User: What is the target, and where does the binder sit?

Model: It is a CHAT domain-containing protein from Mycena, possibly just one domain of it. The site spans a strand near its C-terminus and neighbouring helices and loops. All structures and binding effects here are inferred by computation, not observed.

User: Here is the target: MTYKVGIVGVAHGGTMPLNHLKGVKEEVRKIVSIIPQAEILEGQQATVDAVKQLLQDCSWLHFACHGKQDIVDPTNSHLVLYGGDLTLETILRMPLSHAKFAFLAACQTAMGDGGLLNESFHLGGGLIAAGFCGAIGTLWSMDDRDGPLVAEVFYSHLFRDQYPDTSSAADALHIAIKTLRTQKVPYERWIPFIHMGV

And the starting 80-residue minibinder: QRPPDVAVLASKLRLDKRPTYLLPAFDRRSGYVDARLVYADSEEELRRQAVAFLRRVGLDPENFKLFRDLRAFIEYIRAN

Computed backbone of the complex, before any changes:
């Protein structure tokens, strides 16, 4: 059994209105230390075309970038990449023969409104509809300070054995959340992480 | 008087296919949050799917609050 891991790290919003995600670089570094064979697209490398190729090649994907939900037309919901956006509509049209799991560490923090109005939950559901076996997203915007620790604990648990298994992803997430709770991270920062399965 | 410890949201995905829902479930006692993608073409079927999901993950299938609105579900979670 073989697997391929793809990591997308885009700290910049691509457009002026989105906050810079200060934790993305550390988050990617933490994952790479656990999974050194991962294919990485960071910053300028994370173009729409490059990420589309990553989606076709990899079975495990991690997105540390902004995501935006379109309430009017959910297929226009997208990941904010370098020089463009990757929409759910585009992903739904792709043959994703290898895709198994996606971690959406995709957040959007709006200054002055609490940053709790955006979710990646529906985008995660769309990925499952597109062929993924499972996904992690959030019910509201995650704090990017929590990204590195959550990713570290999650992937350390999943990759502790010979082969990662999507059936263990919910447990891996819950262990990561417990770690945040033990460190006294406020309820609002750890509760919104959600595992989605089939 | 006391609200159930378990809440489920039935969130419809409008993907021009079968009636598809995301069902996130929350358990106040443990802080458990998980979701399942299901297909349902009636309210009856949707509730059956929610009950089946809760039973599978070991949450109370007989006493839960079902939400249709994401914002209301989020407010319920945040009120803890």
């Amino acid at each position: 059994m073989t697997y391929k891991v793809g990591i997308v790290g885009v700290a910049h919003g691509g457009t002026m209105p989105l906050n810079h995600l200060k934790g993305v670089k550390e988050e990617v570094r933490k994952i790479v230390s656990i999974i050194p064979q991962a294919e990485i697209l960071e910053g300028q490398q994370a173009t729409v075309d490059a990420v589309k190729q990553l989606l076709q090649d990899c079975s495990w994907l991690h997105f540390a970038c902004h995501g935006k939900q379109d309430i009017v037309d959910p297929t226009n919901s997208h990941l904010v990449l370098y020089g463009g956006d990757l929409t759910l509509e585009t992903i739904l049209r792709m043959p994703l023969s290898h895709a198994k799991f996606a971690f959406l560490a995709a957040c959007q923090t709006a200054m002055g409104d609490g940053g709790l109005l955006n979710e990646s939950f529906h985008l995660g559901g769309g990925l499952i509809a597109a062929g993924f076996c499972g996904a992690i997203g959030t019910l509201w915007s995650m704090d990017d300070r929590d990204g590195p620790l959550v990713a570290e604990v999650f992937y350390s648990h999943l990759f502790r054995d010979q082969y990662p298994d999507t059936s263990s992803a919910a447990d891996a997430l819950h262990i990561a959340i417990k770690t945040l709770r033990t460190q006294k991270v406020p309820y609002e920062r750890w509760i919104p992480f959600i595992h989605m399965g089939v | 008087q006391r609200p159930p410890d378990v809440a489920v949201l039935a969130s419809k995905l409008r993907l021009d296919k079968r009636p598809t829902y995301l069902l996130p479930a929350f358990d106040r006692r443990s802080g458990y949050v998980d979701a399942r993608l299901v297909y349902a073409d009636s309210e009856e079927e949707l509730r059956r799917q929610a009950v089946a999901f809760l039973r599978r993950v070991g949450l109370d299938p007989e006493n839960f609050k079902l939400f249709r609105d994401l914002r209301a579900f989020i407010e319920y979670i945040r009120a803890n």

How do they meet?

Model: The binder's third strand pairs with the target's backbone at His195 and Gly197. Its other strands reach the target's Phe121, His122 and Ile194, and its second helix covers the target's Leu139 and Trp140. Each mutant is compared with the parent sequence, the best design so far.

User: If we introduce S11Y, L70G and I74V, should we expect improvement?

Model: No, expect a decline. The binder's Tyr11 keeps serine's hydrogen bond to target His122 and adds packing, while Val74 still meets target Trp140. But Gly70, lacking a side chain, loses leucine's contact with target Glu119, which may outweigh the gain.

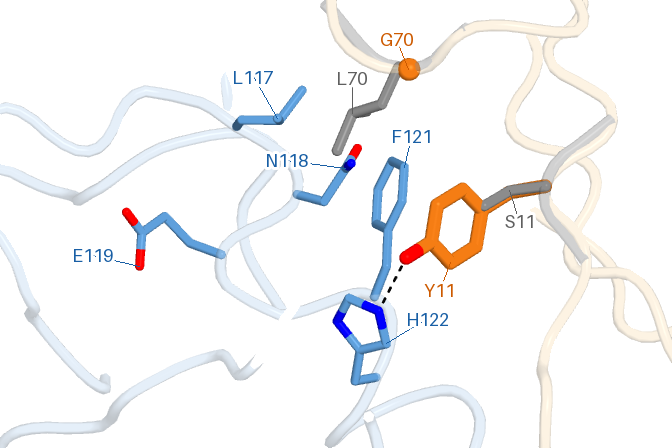
S11Y and L70G near target Glu119, Phe121 and His122, with old side chains gray, new ones orange and target residues blue. Each close-up shows one of several predicted models, with close polar atoms joined by dashes; some don't hold up in repeat predictions, and the text doesn't count them.

User: In what direction, if any, do L9Y and V33N move binding?

Model: Upward, by prediction, so this becomes the parent sequence. The binder's Tyr9 rests against target Phe121, which leucine only grazed. Asn33 keeps valine's contacts and adds hydrogen bonds to the target backbone at Phe193 and His195. A small amide plausibly suits that strand edge, though either mutation could drive the gain.

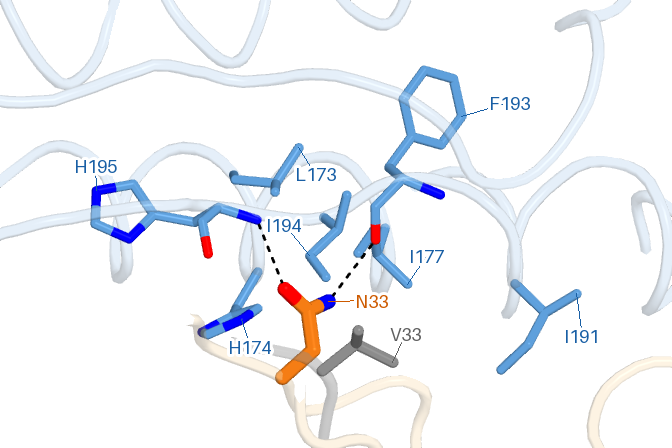
V33N beside target His174, Phe193, Ile194 and His195.

User: Briefly: L22V, R28Q and F73H, and binding?

Model: They are predicted to impair it severely. The binder's shorter Val22 no longer reaches target His122 and Gly125, His73 loses phenylalanine's hold on target Leu139, and the binder repositions. Position 28 stays peripheral, so lost hydrophobic packing seems the likelier cause.

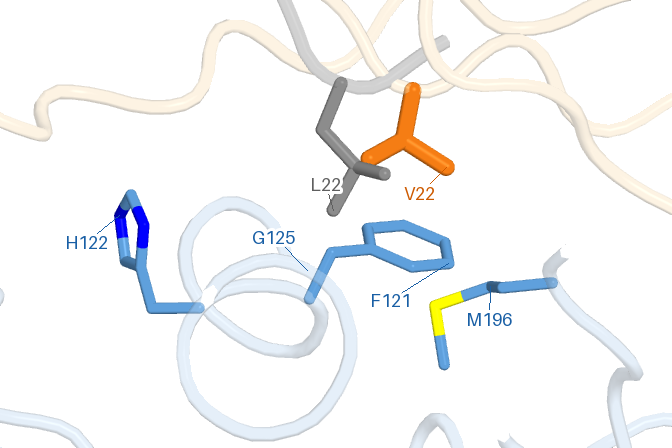
L22V among target Phe121, His122, Gly125 and Met196.

User: Would the N33V, D34Y mutant bind less well than the parent sequence?

Model: Yes, far less well in the prediction. The binder's Val33 cannot offer asparagine's side-chain hydrogen bonds, and Tyr34 loses aspartate's bond to target His195. The binder settles differently, suggesting that these polar groups help align it.

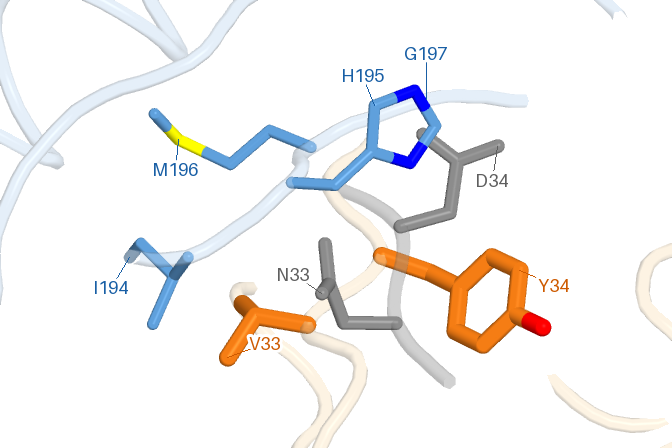
N33V and D34Y near target Ile194, His195 and Gly197, with the old binder laid onto the new pose.

User: Good or bad for binding: N33E and L37M?

Model: Very bad, as modelled. The binder's Met37 covers target Ile128 and Ala129 as leucine did. Glu33 touches the target strand but loses its hydrogen bonds there, probably because a longer, charged carboxylate cannot donate to backbone carbonyls as an amide can.

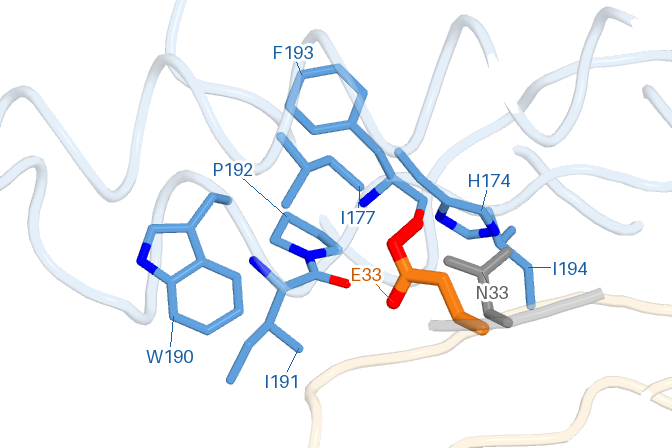
N33E beside target His174, Phe193 and Ile194.

User: Would Y9F, R14P and R36I be worth keeping?

Model: Not especially; predicted binding barely changes, so the parent sequence stays. The binder's Phe9 still meets target Phe121, suggesting the hydroxyl is dispensable. Pro14 gains contact with target Pro74, while Ile36 loses arginine's hydrogen bond to target Val198; these may offset each other.

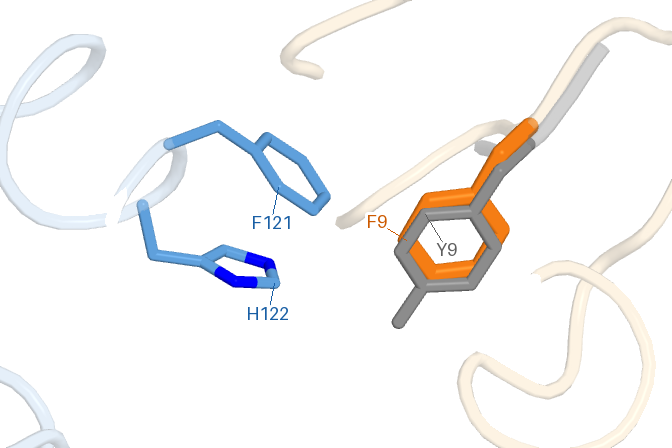
Y9F next to target Phe121 and His122.

User: Should we expect F26W and S30W to improve the binder?

Model: No, expect a steep decline. The binder's Trp30 retains the backbone bond to target Arg181. Trp26 gains a hydrogen bond to target Tyr187 but gives up phenylalanine's contacts with target Leu139 and Ile194, perhaps being too bulky there.

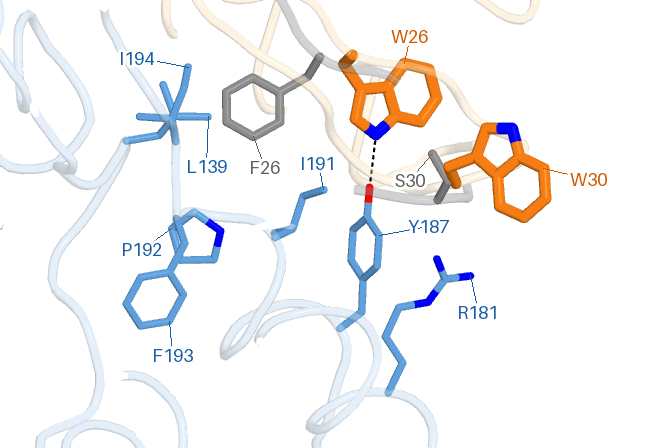
F26W and S30W near target Leu139, Arg181, Tyr187 and Ile194.

User: Which way do L22H, S30V and R78W move binding?

Model: Sharply downward in the prediction, with no reliable placement from which to read new contacts. The binder's Leu22 lay against target Phe121 and Met196, a greasy patch that may reject polar histidine, but the other mutations could also contribute.

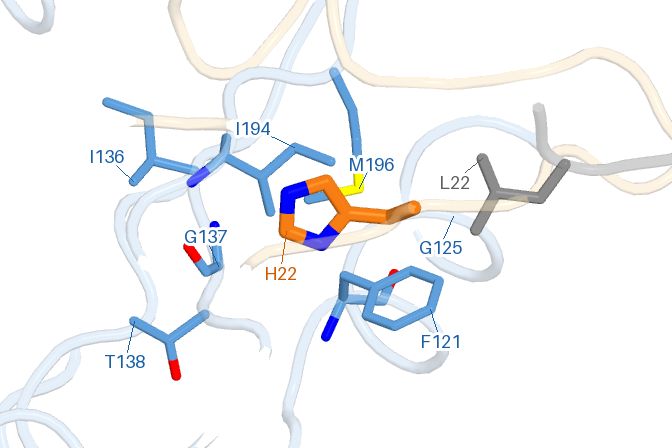
L22H near target Phe121, Gly125 and Met196, with the mutant laid onto the earlier design's pose.

User: Briefly: F26Y and R28Y?

Model: They greatly impair predicted binding. Yet the binder's Tyr26 keeps phenylalanine's packing and adds hydrogen bonds to the target backbone from Ile191 to Phe193, while position 28 remains marginal. Binder Asn80 leaves target Tyr187, but the contacts hardly explain so large a drop.

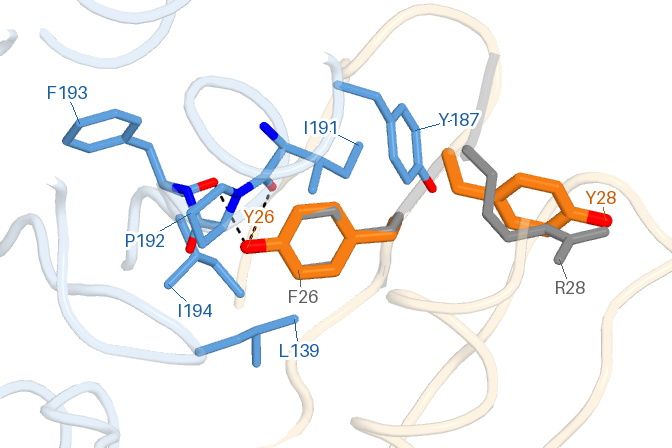
F26Y and R28Y around target Tyr187, Ile191, Phe193 and Ile194.

User: Would the L70V, R78E mutant bind less well?

Model: Yes, it is computed to bind much less well. The binder's Leu70 spanned target Leu117, Glu119, Phe121 and His122; valine merely brushes Leu117. Glu78 trades arginine's contact with target Trp140 for Tyr187. As with glycine, shortening position 70 may leave a gap.

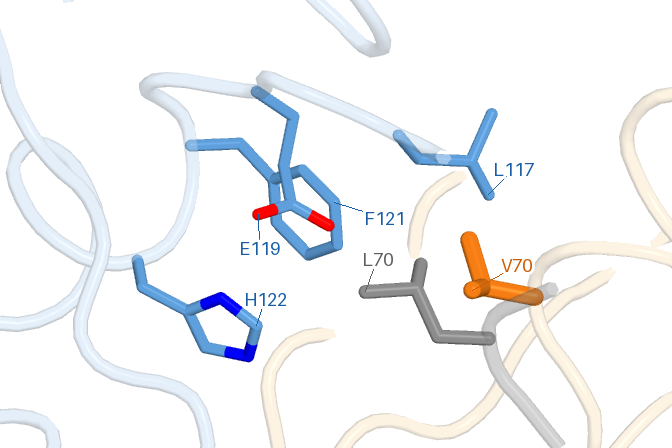
L70V facing target Leu117, Glu119, Phe121 and His122.

User: Good or bad: R14W and F26W?

Model: Very bad by prediction, with no trustworthy binding arrangement. The binder's Arg14 was peripheral, whereas Phe26 sat among target Leu139, Ile191 and Ile194. Tryptophan at 26 again accompanies a large loss, though it is never tested alone.

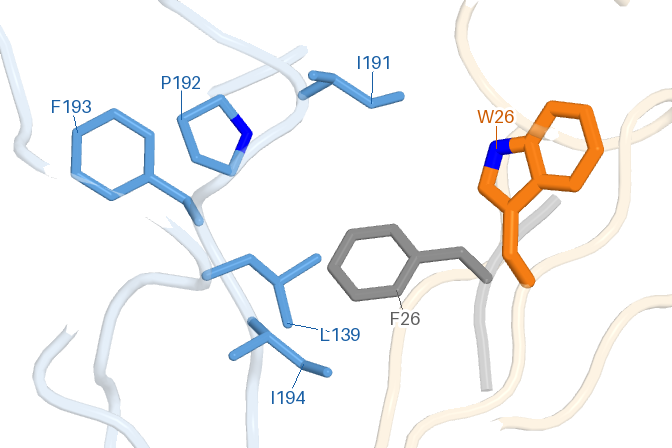
F26W near target Leu139, Ile191 and Ile194.

User: Would L37P and I74P be worth adopting?

Model: No, predicted binding falls steeply. The binder's Pro37 keeps target Ile128 but loses Ala129; Pro74 keeps target Trp140 but loses Leu117 and Leu139. Proline lacks a backbone NH and may also distort the strand and helix it enters.

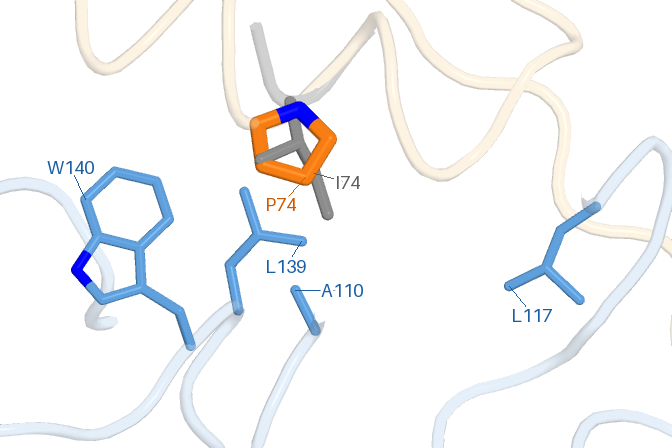
I74P beside target Leu117, Leu139 and Trp140.

User: With D27G and R36Y, should we expect improvement?

Model: No, expect a large decline. The binder's Tyr36 still lies against target Gly197 and Val198 but loses the hydrogen bond. Isoleucine lost it too without overall harm, so glycine loosening the binder's second strand is a possible cause, although Asp27 scarcely met the target.

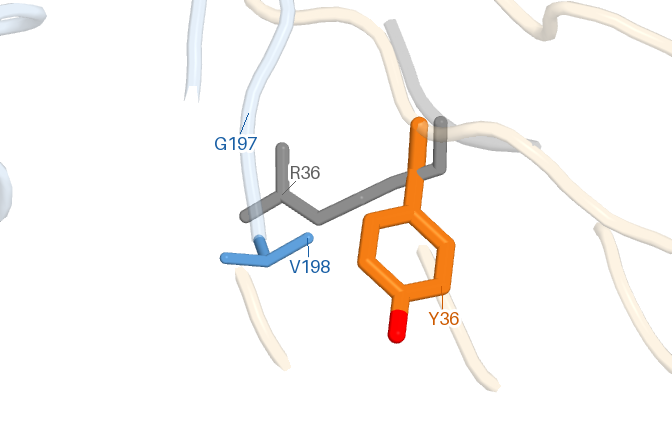
R36Y alongside target Gly197 and Val198.

User: Where do L13Y and F26E move binding?

Model: Far downward, as modelled, leaving no dependable pose. The binder's Leu13 only skimmed target His122. Glu26 would put a charge where phenylalanine met hydrophobic target side chains, a plausible but unisolated cause.

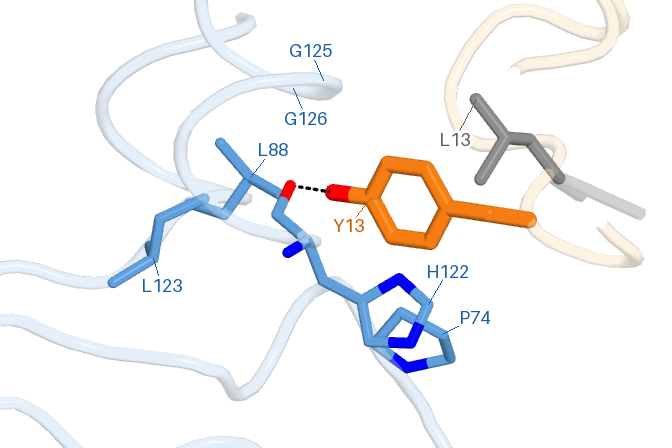
L13Y near target Pro74, Leu88 and His122.

User: Briefly: R28I, I74R and I77M?

Model: They improve predicted binding and enter the parent sequence. The binder's Arg74 keeps target Trp140 and reaches Leu116 in place of Leu117 and Leu139. Met77 retains only target Ile191, and Ile28 stays peripheral. Elsewhere, binder Tyr9 gains target Leu139. With so much contact lost, the improvement has no clear explanation.

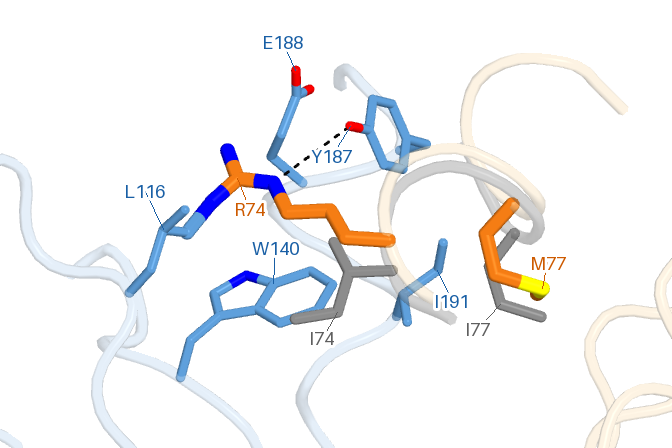
I74R and I77M near target Leu116, Trp140 and Ile191, with the old binder laid onto the new pose.

User: Would the P24A, F26I mutant bind less well?

Model: No, it is predicted to bind better, and both mutations carry forward. The binder's Ala24 meets target Phe121, whereas proline met Ile194. Ile26 releases target Leu139 but keeps Ile191 and Ile194. Replacing proline and adding a beta-branched residue may both favor the binder's strand.

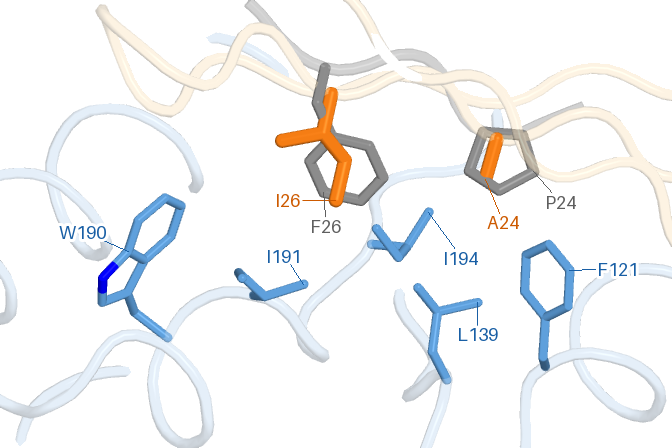
P24A and F26I near target Phe121, Ile191 and Ile194.

User: Good or bad: G31A, R74K and R78H?

Model: Bad, by prediction. The binder's Ala31 gains contact with target Trp190, and Lys74 keeps target Trp140 and adds Leu116. His78 hydrogen-bonds to target Tyr187 but loses arginine's salt bridge to Glu188, which may be the larger effect.

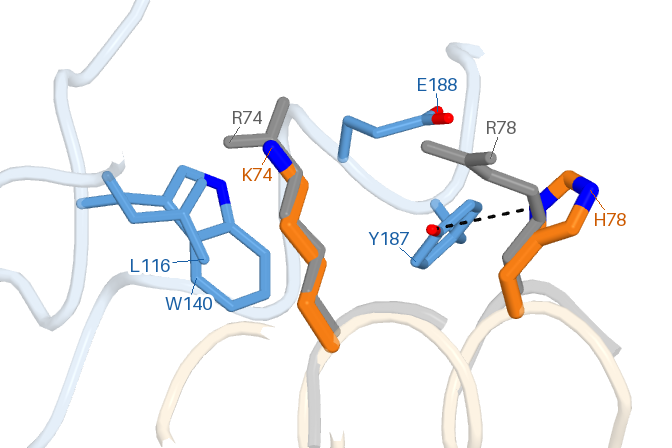
R74K and R78H near target Leu116, Trp140, Tyr187 and Glu188.

User: Which design is best overall?

Model: The one carrying L9Y, P24A, F26I, R28I, V33N, I74R and I77M. It is predicted to bind far better than the start, with a confidently modelled interface.

Its sequence is: QRPPDVAVYASKLRLDKRPTYLLAAIDIRSGYNDARLVYADSEEELRRQAVAFLRRVGLDPENFKLFRDLRAFREYMRAN

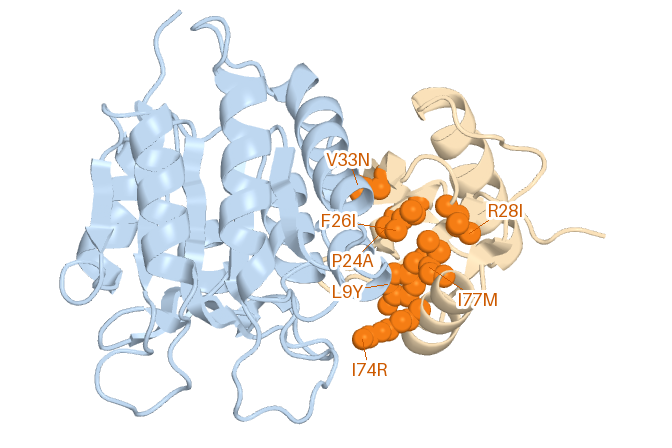
The final complex, with the target pale blue, the binder pale orange and side chains that differ from the start as orange spheres.

User: What does this target want from a binder?

Model: The predictions favor pairing with the target's C-terminal strand, supported by binder Asn33 and Asp34 making hydrogen bonds around target His195. They favor an aromatic at binder position 9 and leucine at 22 against target Phe121, and isoleucine or phenylalanine at 26 against target Ile191 and Ile194. On the binder's helix, they favor Leu70 and Phe73 near target Leu139 and Trp140, a long side chain at 74, and Arg78 opposite target Glu188.

They disfavor shortening binder positions 22 and 70, replacing Asn33, putting larger or charged residues at 26, and adding prolines to strands or helices. Since the mutations all come in groups, each preference remains an inference.